Scientist: The target is a cyanovirin-N domain-containing protein from Trametes cubensis, possibly just one domain: MALVISLRVTASPGNAATCYHASKCSYCETVLSMGSASQWFCGNGYWQRSASFPWGYGHITLDGSFNAELDCVTAFTAIIEQCYGNQDGGINTYSDNGHNARLDVNFCNCE

The starting binder is a nanobody: DVQLQASGGGSVQAGGSLRLSCVASQNIFSIVFMGWYRQVPGSQRERVALILGNYLIYAGSVEGRFTISRDNAKNSIYLQMNNLKPEDSAVYYCRAFADGSYWGQGTQVTVSS

Backbone model:
Amino acid sequence: MALVISLRVTASPGNAATCYHASKCSYCETVLSMGSASQWFCGNGYWQRSASFPWGYGHITLDGSFNAELDCVTAFTAIIEQCYGNQDGGINTYSDNGHNARLDVNFCNCE
Amino acid sequence: DVQLQASGGGSVQAGGSLRLSCVASQNIFSIVFMGWYRQVPGSQRERVALILGNYLIYAGSVEGRFTISRDNAKNSIYLQMNNLKPEDSAVYYCRAFADGSYWGQGTQVTVSS
Repeated sequence: MALVISLRVTASPGNAATCYHASKCSYCETVLSMGSASQWFCGNGYWQRSASFPWGYGHITLDGSFNAELDCVTAFTAIIEQCYGNQDGGINTYSDNGHNARLDVNFCNCE
Repeated sequence: DVQLQASGGGSVQAGGSLRLSCVASQNIFSIVFMGWYRQVPGSQRERVALILGNYLIYAGSVEGRFTISRDNAKNSIYLQMNNLKPEDSAVYYCRAFADGSYWGQGTQVTVSS
């Protein structure tokens, strides 16, 4: 039986993502790939400090920090939920309990 | 293409419980996001509970009362709703993210005072 970690989410300020203005590029990650990116990035603790990583065609940039891993997952997931399919990425800003973060997730290589 | 069939809605008095089911037309191992959303008339659909890999994400308003689960053998996800409140009354939708976003048909939940 696989272990499922059940985490509860406290509502955080600024819960809506801001999607990119640019049109969808030709070279984009799948939604499955971006879901894996969220688990990899947040699950490896990169939510604790500024970080920048390529991910296939895409790119993940964090300025600042989250208060908890689940806050990272929630913010990353919101970008995917709100922006994937219509735009090439998005930004989620976060402020909670003294932590400020700007998470920028690009699904595509437009350059 | 994923087809989703939601069921299990109904009427219940406050404090009661309901269990919603959502069956997918295909194997859900390859679907990374699945979850439940709800909508009251005049509002946008709001996230209630989401499965992302090993993470379970709940709206704050349902914290401690609702439990999302999945059964890969039955290609299904479930929402166990306990201690229901009138403000939980809504049409509930299941959603899957695969190569795009797919929605199930809604199932009505009505909670009486």

Where do they meet?

Colleague: Largely along the target's helices. Numbering each chain sequentially, the binder's F33 rests on target T77 and I80, its Y55 hydrogen-bonds to E69, and its framework residues Y37 and R47 engage E81. These structures and all the binding outcomes are computed predictions, not measurements.

Scientist: Take F33→S/L52→I/Y55→Q in the binder. Besides those contacts, CDR2's L52 lies against target G35, Q39 and T77, and Y55 against L7, Q39 and V73.

Colleague: It ranks far worse than the start, our baseline, and has no reliable pose. Removing two aromatic rings probably strips away much of the packing.

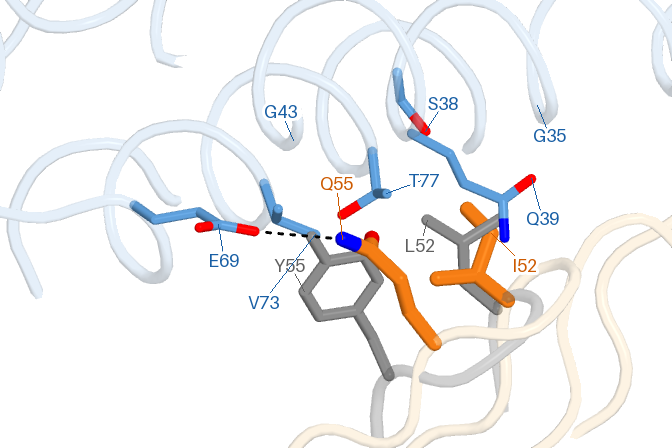
Y55→Q and L52→I near target Q39, E69 and T77, with old side chains gray, new ones orange and target residues blue. Dashes in these pictures mark polar contacts in a single prediction; the text follows the consensus of the predictions, so the two can differ.

Scientist: What about L52→E/Y55→N, replacing the same CDR2 contacts?

Colleague: Predicted binding is much weaker, and the placement is uncertain. Glutamate may bury a charge, while asparagine is probably too short to replace tyrosine.

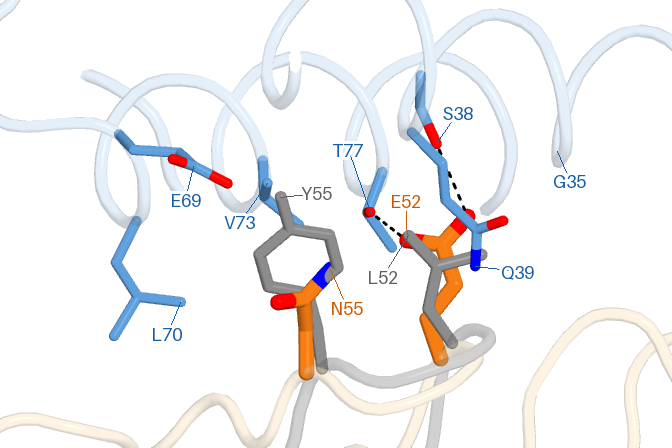
L52→E and Y55→N beside target Q39, E69 and T77.

Scientist: And N54→G/Y55→L? N54 has a backbone hydrogen bond to target Q39, and Y55 bonds to E69.

Colleague: This is predicted to be strongly deleterious, with no dependable pose. Leucine cannot supply tyrosine's hydrogen bond, and glycine may loosen the loop.

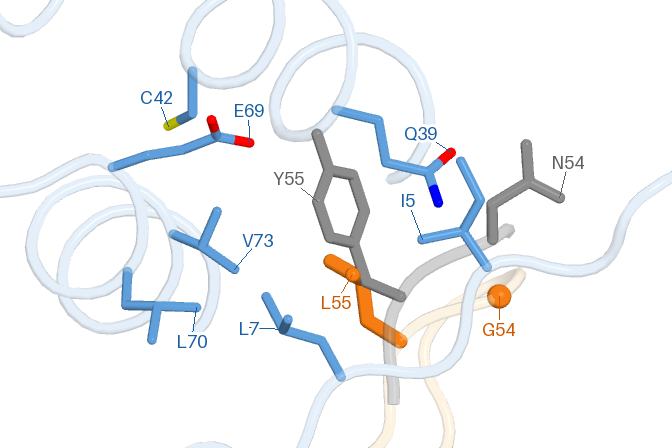
N54→G and Y55→L near target Q39, E69 and V73.

Scientist: Consider S30→F/F33→Y/L50→R. In CDR1, S30 grazes target L32 and F33 covers T77 and I80. CDR2's L50 brushes T77 and E81.

Colleague: The design ranks worse and cannot be placed with confidence. All three side chains grow, so crowding is plausible.

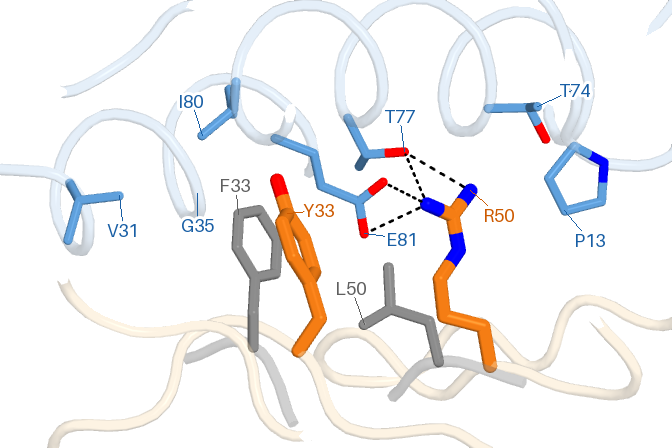
F33→Y and L50→R around target T77, I80 and E81.

Scientist: How about L52→P/I57→L in CDR2? L52 contacts target G35, Q39 and T77, and I57 contacts V9.

Colleague: It is predicted to be about neutral, so the baseline stays. In a shifted pose, P52 keeps only T77, while L57 reaches L70 and T77. The binder's V32 gains target V31, and its R95 forms a salt bridge with E81. Gains may offset losses.

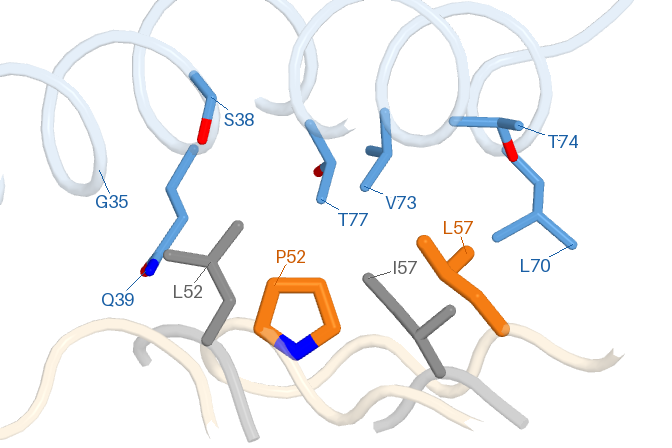
L52→P and I57→L near target L70, V73 and T77.

Scientist: Then F33→D/Y55→T, at the rings touching target T77 and I80, and E69 and V73?

Colleague: The predicted effect is strongly negative, with no convincing arrangement. Small polar residues probably cover those surfaces poorly, and aspartate could repel target E81.

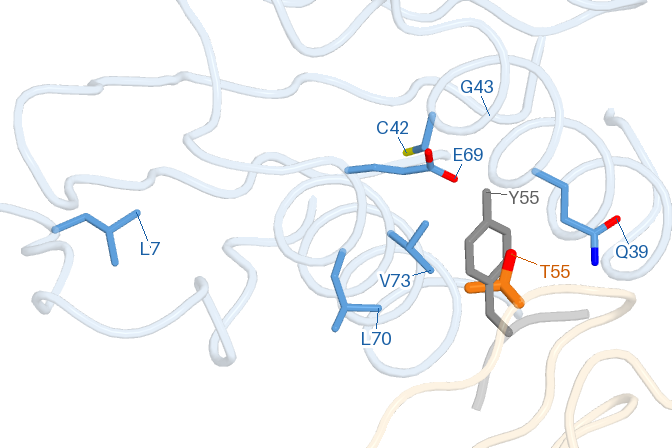
Y55→T facing target Q39, E69 and V73.

Scientist: What of F29→S/A98→G? CDR1's F29 has no lasting contact, and CDR3's A98 skims target V31 and L32.

Colleague: It ranks far better and becomes the baseline. S29 makes no stable contact either, and G98 just grazes V31. Elsewhere, the binder's V32 gains target V31, F97 gains I80, and R95 pairs with E81, while F33 loses I80 and L52 loses G35. Smaller residues may let the loops settle differently.

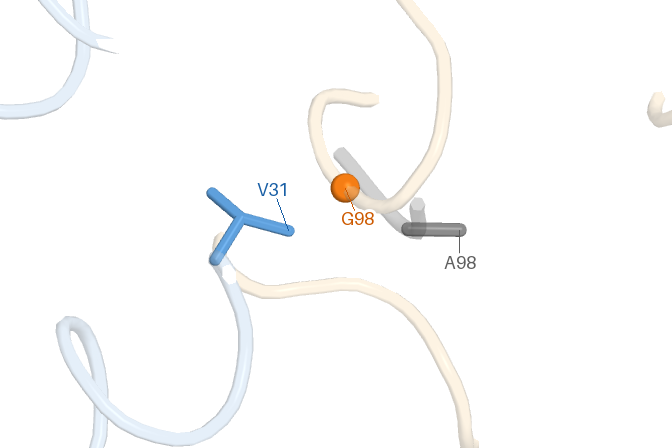
A98→G beside target V31.

Scientist: From there, S29→Y/G98→A? S29 is clear of the target, and G98 is just touching V31.

Colleague: That is predicted to bind worse. Y29 finds no partner and A98 still brushes V31. The binder's Y37 gains packing on E81, but L52 loses T77. This again suggests a preference for small residues, without showing which position matters.

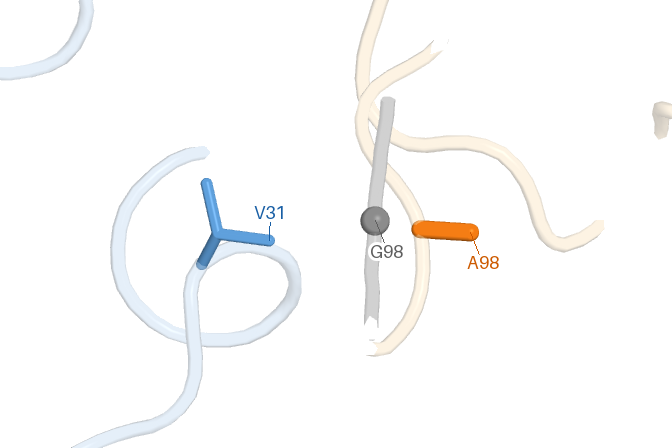
G98→A next to target V31.

Scientist: Take L50→M/R95→K/F97→Y. L50 skims target T77. In CDR3, R95 pairs with E81, and F97 lies against V31, I80 and E81.

Colleague: Conservative as it looks, it ranks far worse, and no pose is trustworthy. Lysine's different geometry or tyrosine's extra hydroxyl may fit poorly around E81, but the changes cannot be separated.

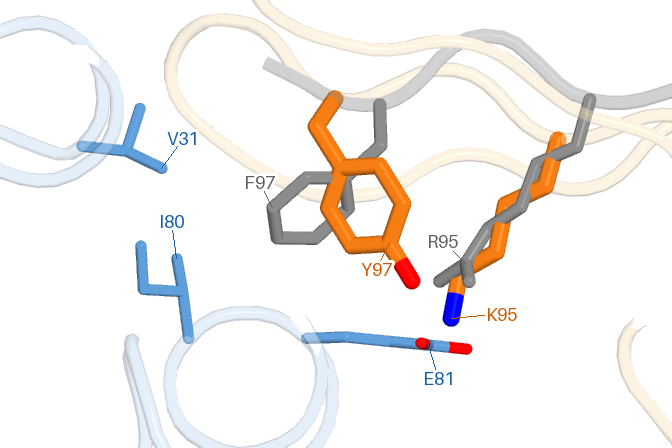
R95→K and F97→Y near target V31, I80 and E81.

Scientist: And V32→D/F33→K/L52→N? The binder's V32 meets target V31 and L32, F33 now meets T77 and E81, and L52 meets Q39 and T77.

Colleague: Predicted binding is far weaker, with the pose unresolved. Charged and polar groups probably pay a price for shedding water where nonpolar ones packed.

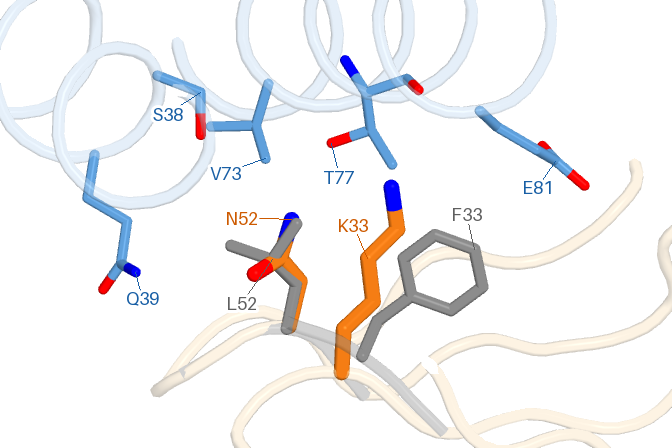
F33→K and L52→N laid onto the earlier design's pose, near target Q39, T77 and E81.

Scientist: What happens with L50→W/L52→G? L50 lightly touches target T77, and L52 rests on Q39 and T77.

Colleague: The predicted effect is negative. The pose moves, and W50 packs against V73 and T77 and hydrogen-bonds to E81. The binder's F33 gains G35 and I80, and I57 gains V73. But G52 holds no contact, and losing that side chain may outweigh the additions.

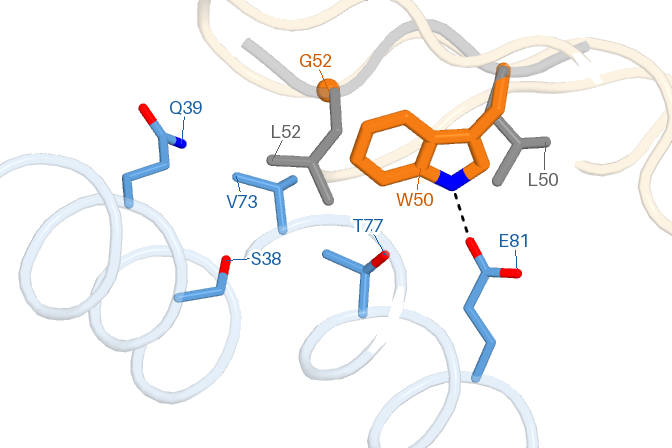
L50→W and L52→G by target V73, T77 and E81.

Scientist: How does N54→K/G100→R fare? Neither N54 nor CDR3's G100 holds a steady contact in this baseline.

Colleague: It is predicted to be beneficial, and both changes carry forward. K54 brushes target Q39 and E69, while R100 has no persistent partner. Positive charge may suit a site containing E69 and E81, though such faint contacts explain little.

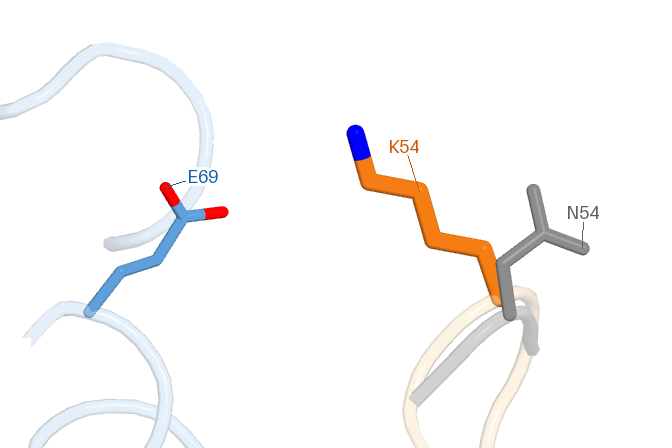
N54→K near target E69.

Scientist: Consider K54→F/A59→W. K54 has those light touches on Q39 and E69, and CDR2's A59 has nothing stable.

Colleague: This ranks worse. F54 merely skims target A2, L3, V4 and Q39, W59 skims N15 and T74, and the binder's I57 loses T74. The rings seem to find no snug fit, and the charge near E69 is gone.

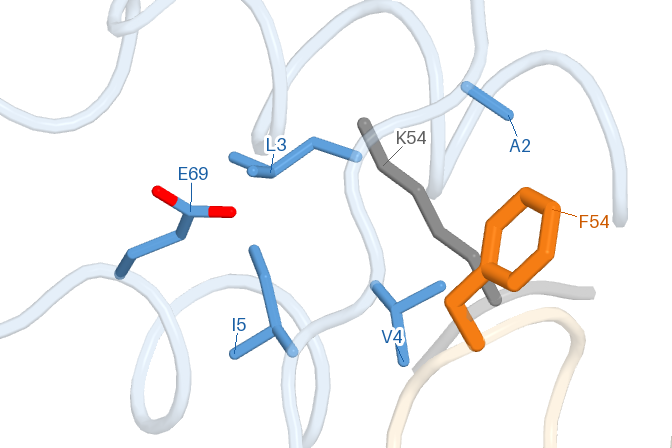
K54→F near target A2, L3, V4 and E69.

Scientist: What about I31→F/V32→A/L56→P? In CDR1, I31 grazes target L32, and V32 sits against V31 and L32. CDR2's L56 grazes L70.

Colleague: It is predicted to bind better and becomes the baseline. All three keep their partners, but the pose shifts. The binder's F33 regains target I80, and framework Y37 and Q44 pick up L7 and S6. R95 loses its salt bridge, and F97 loses V31 and I80. The benefit may come from reseating the whole binder.

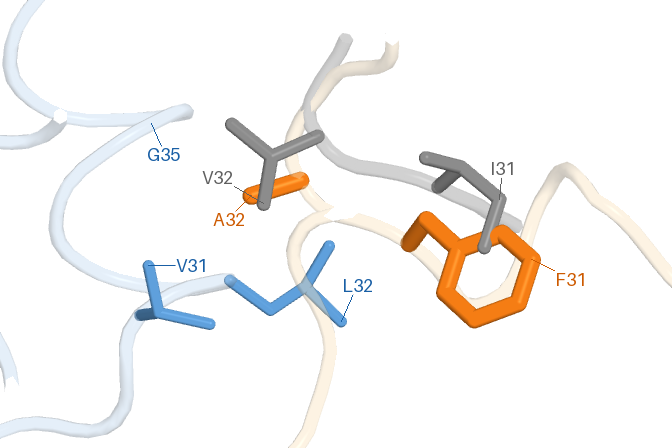
I31→F and V32→A against target V31, L32 and G35.

Scientist: And P56→M/G98→P? P56 lightly touches target L70, and G98 does the same with V31.

Colleague: Predicted binding is weaker. Both light contacts persist. The binder's R95 regains the E81 salt bridge and bonds to its backbone, and F97 recovers V31. However, Y37 loses L7, and Q44 loses S6 and L7, so the framework contacts may be worth more.

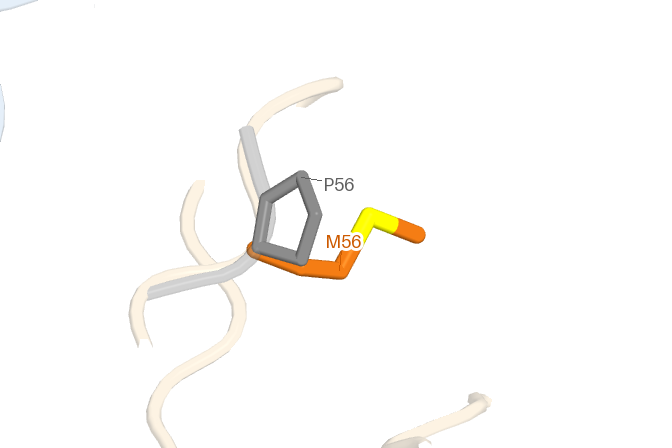
P56→M, with no target residue close enough to be drawn.

Scientist: Take S29→T/F33→R. S29 now brushes target L32, and F33 lies on T77, I80 and E81.

Colleague: It ranks far worse, with no credible pose. Arginine could in principle pair with E81, but probably cannot reproduce the ring's packing.

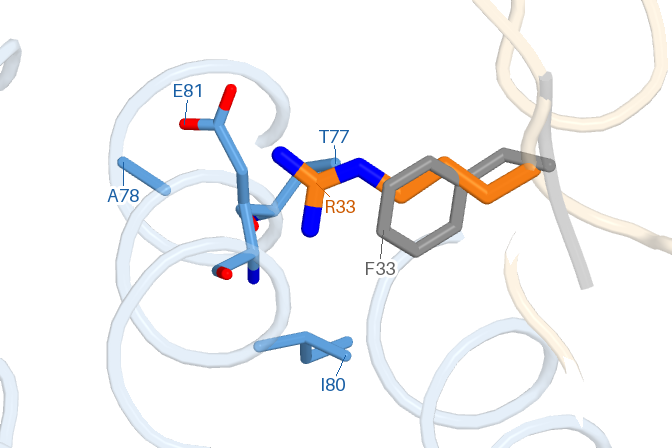
F33→R laid onto the earlier design's pose, near target T77, I80 and E81.

Scientist: Which design is best overall?

Colleague: The one carrying F29→S/I31→F/V32→A/N54→K/L56→P/A98→G/G100→R. It ranks far better than the start and has a confidently predicted interface: DVQLQASGGGSVQAGGSLRLSCVASQNISSFAFMGWYRQVPGSQRERVALILGKYPIYAGSVEGRFTISRDNAKNSIYLQMNNLKPEDSAVYYCRAFGDRSYWGQGTQVTVSS

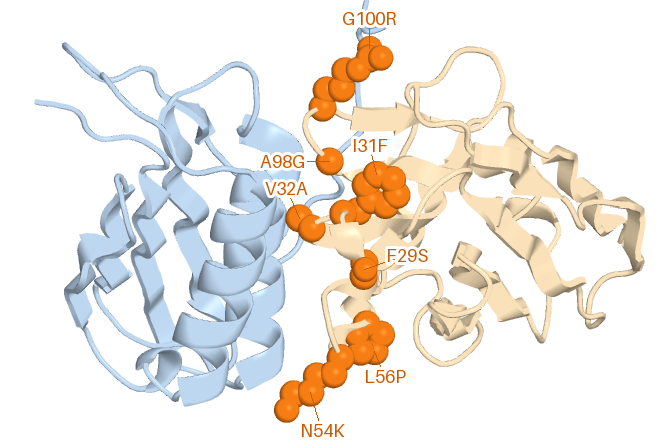
The final complex, with the target pale blue, the binder pale orange and side chains that differ from the start as orange spheres.

Scientist: So what does this target want from a binder?

Colleague: The predictions favor phenylalanine at binder position 33, over target T77, I80 and E81, and tyrosine at 55, packing on Q39, L70 and V73 and bonding to E69. Every design replacing either ranks worse, though always with other changes alongside. Nonpolar residues at 32, 52 and 57 cover the helices around target L32, T77 and V73.

Target E81 takes a hydrogen bond from the binder's Y37, a salt bridge from R47 and packing from F97. Framework residues 44 to 46 and W103 hold the target loop from I5 to R8, with backbone hydrogen bonds from R45.

At the edges, the predictions favor small residues at 29 and 98, positive charge at 54 and 100, and F31 with A32 and P56, each supported only as a group. They argue against putting charged or small polar residues in the central packing positions, and against adding bulk just to make more contacts.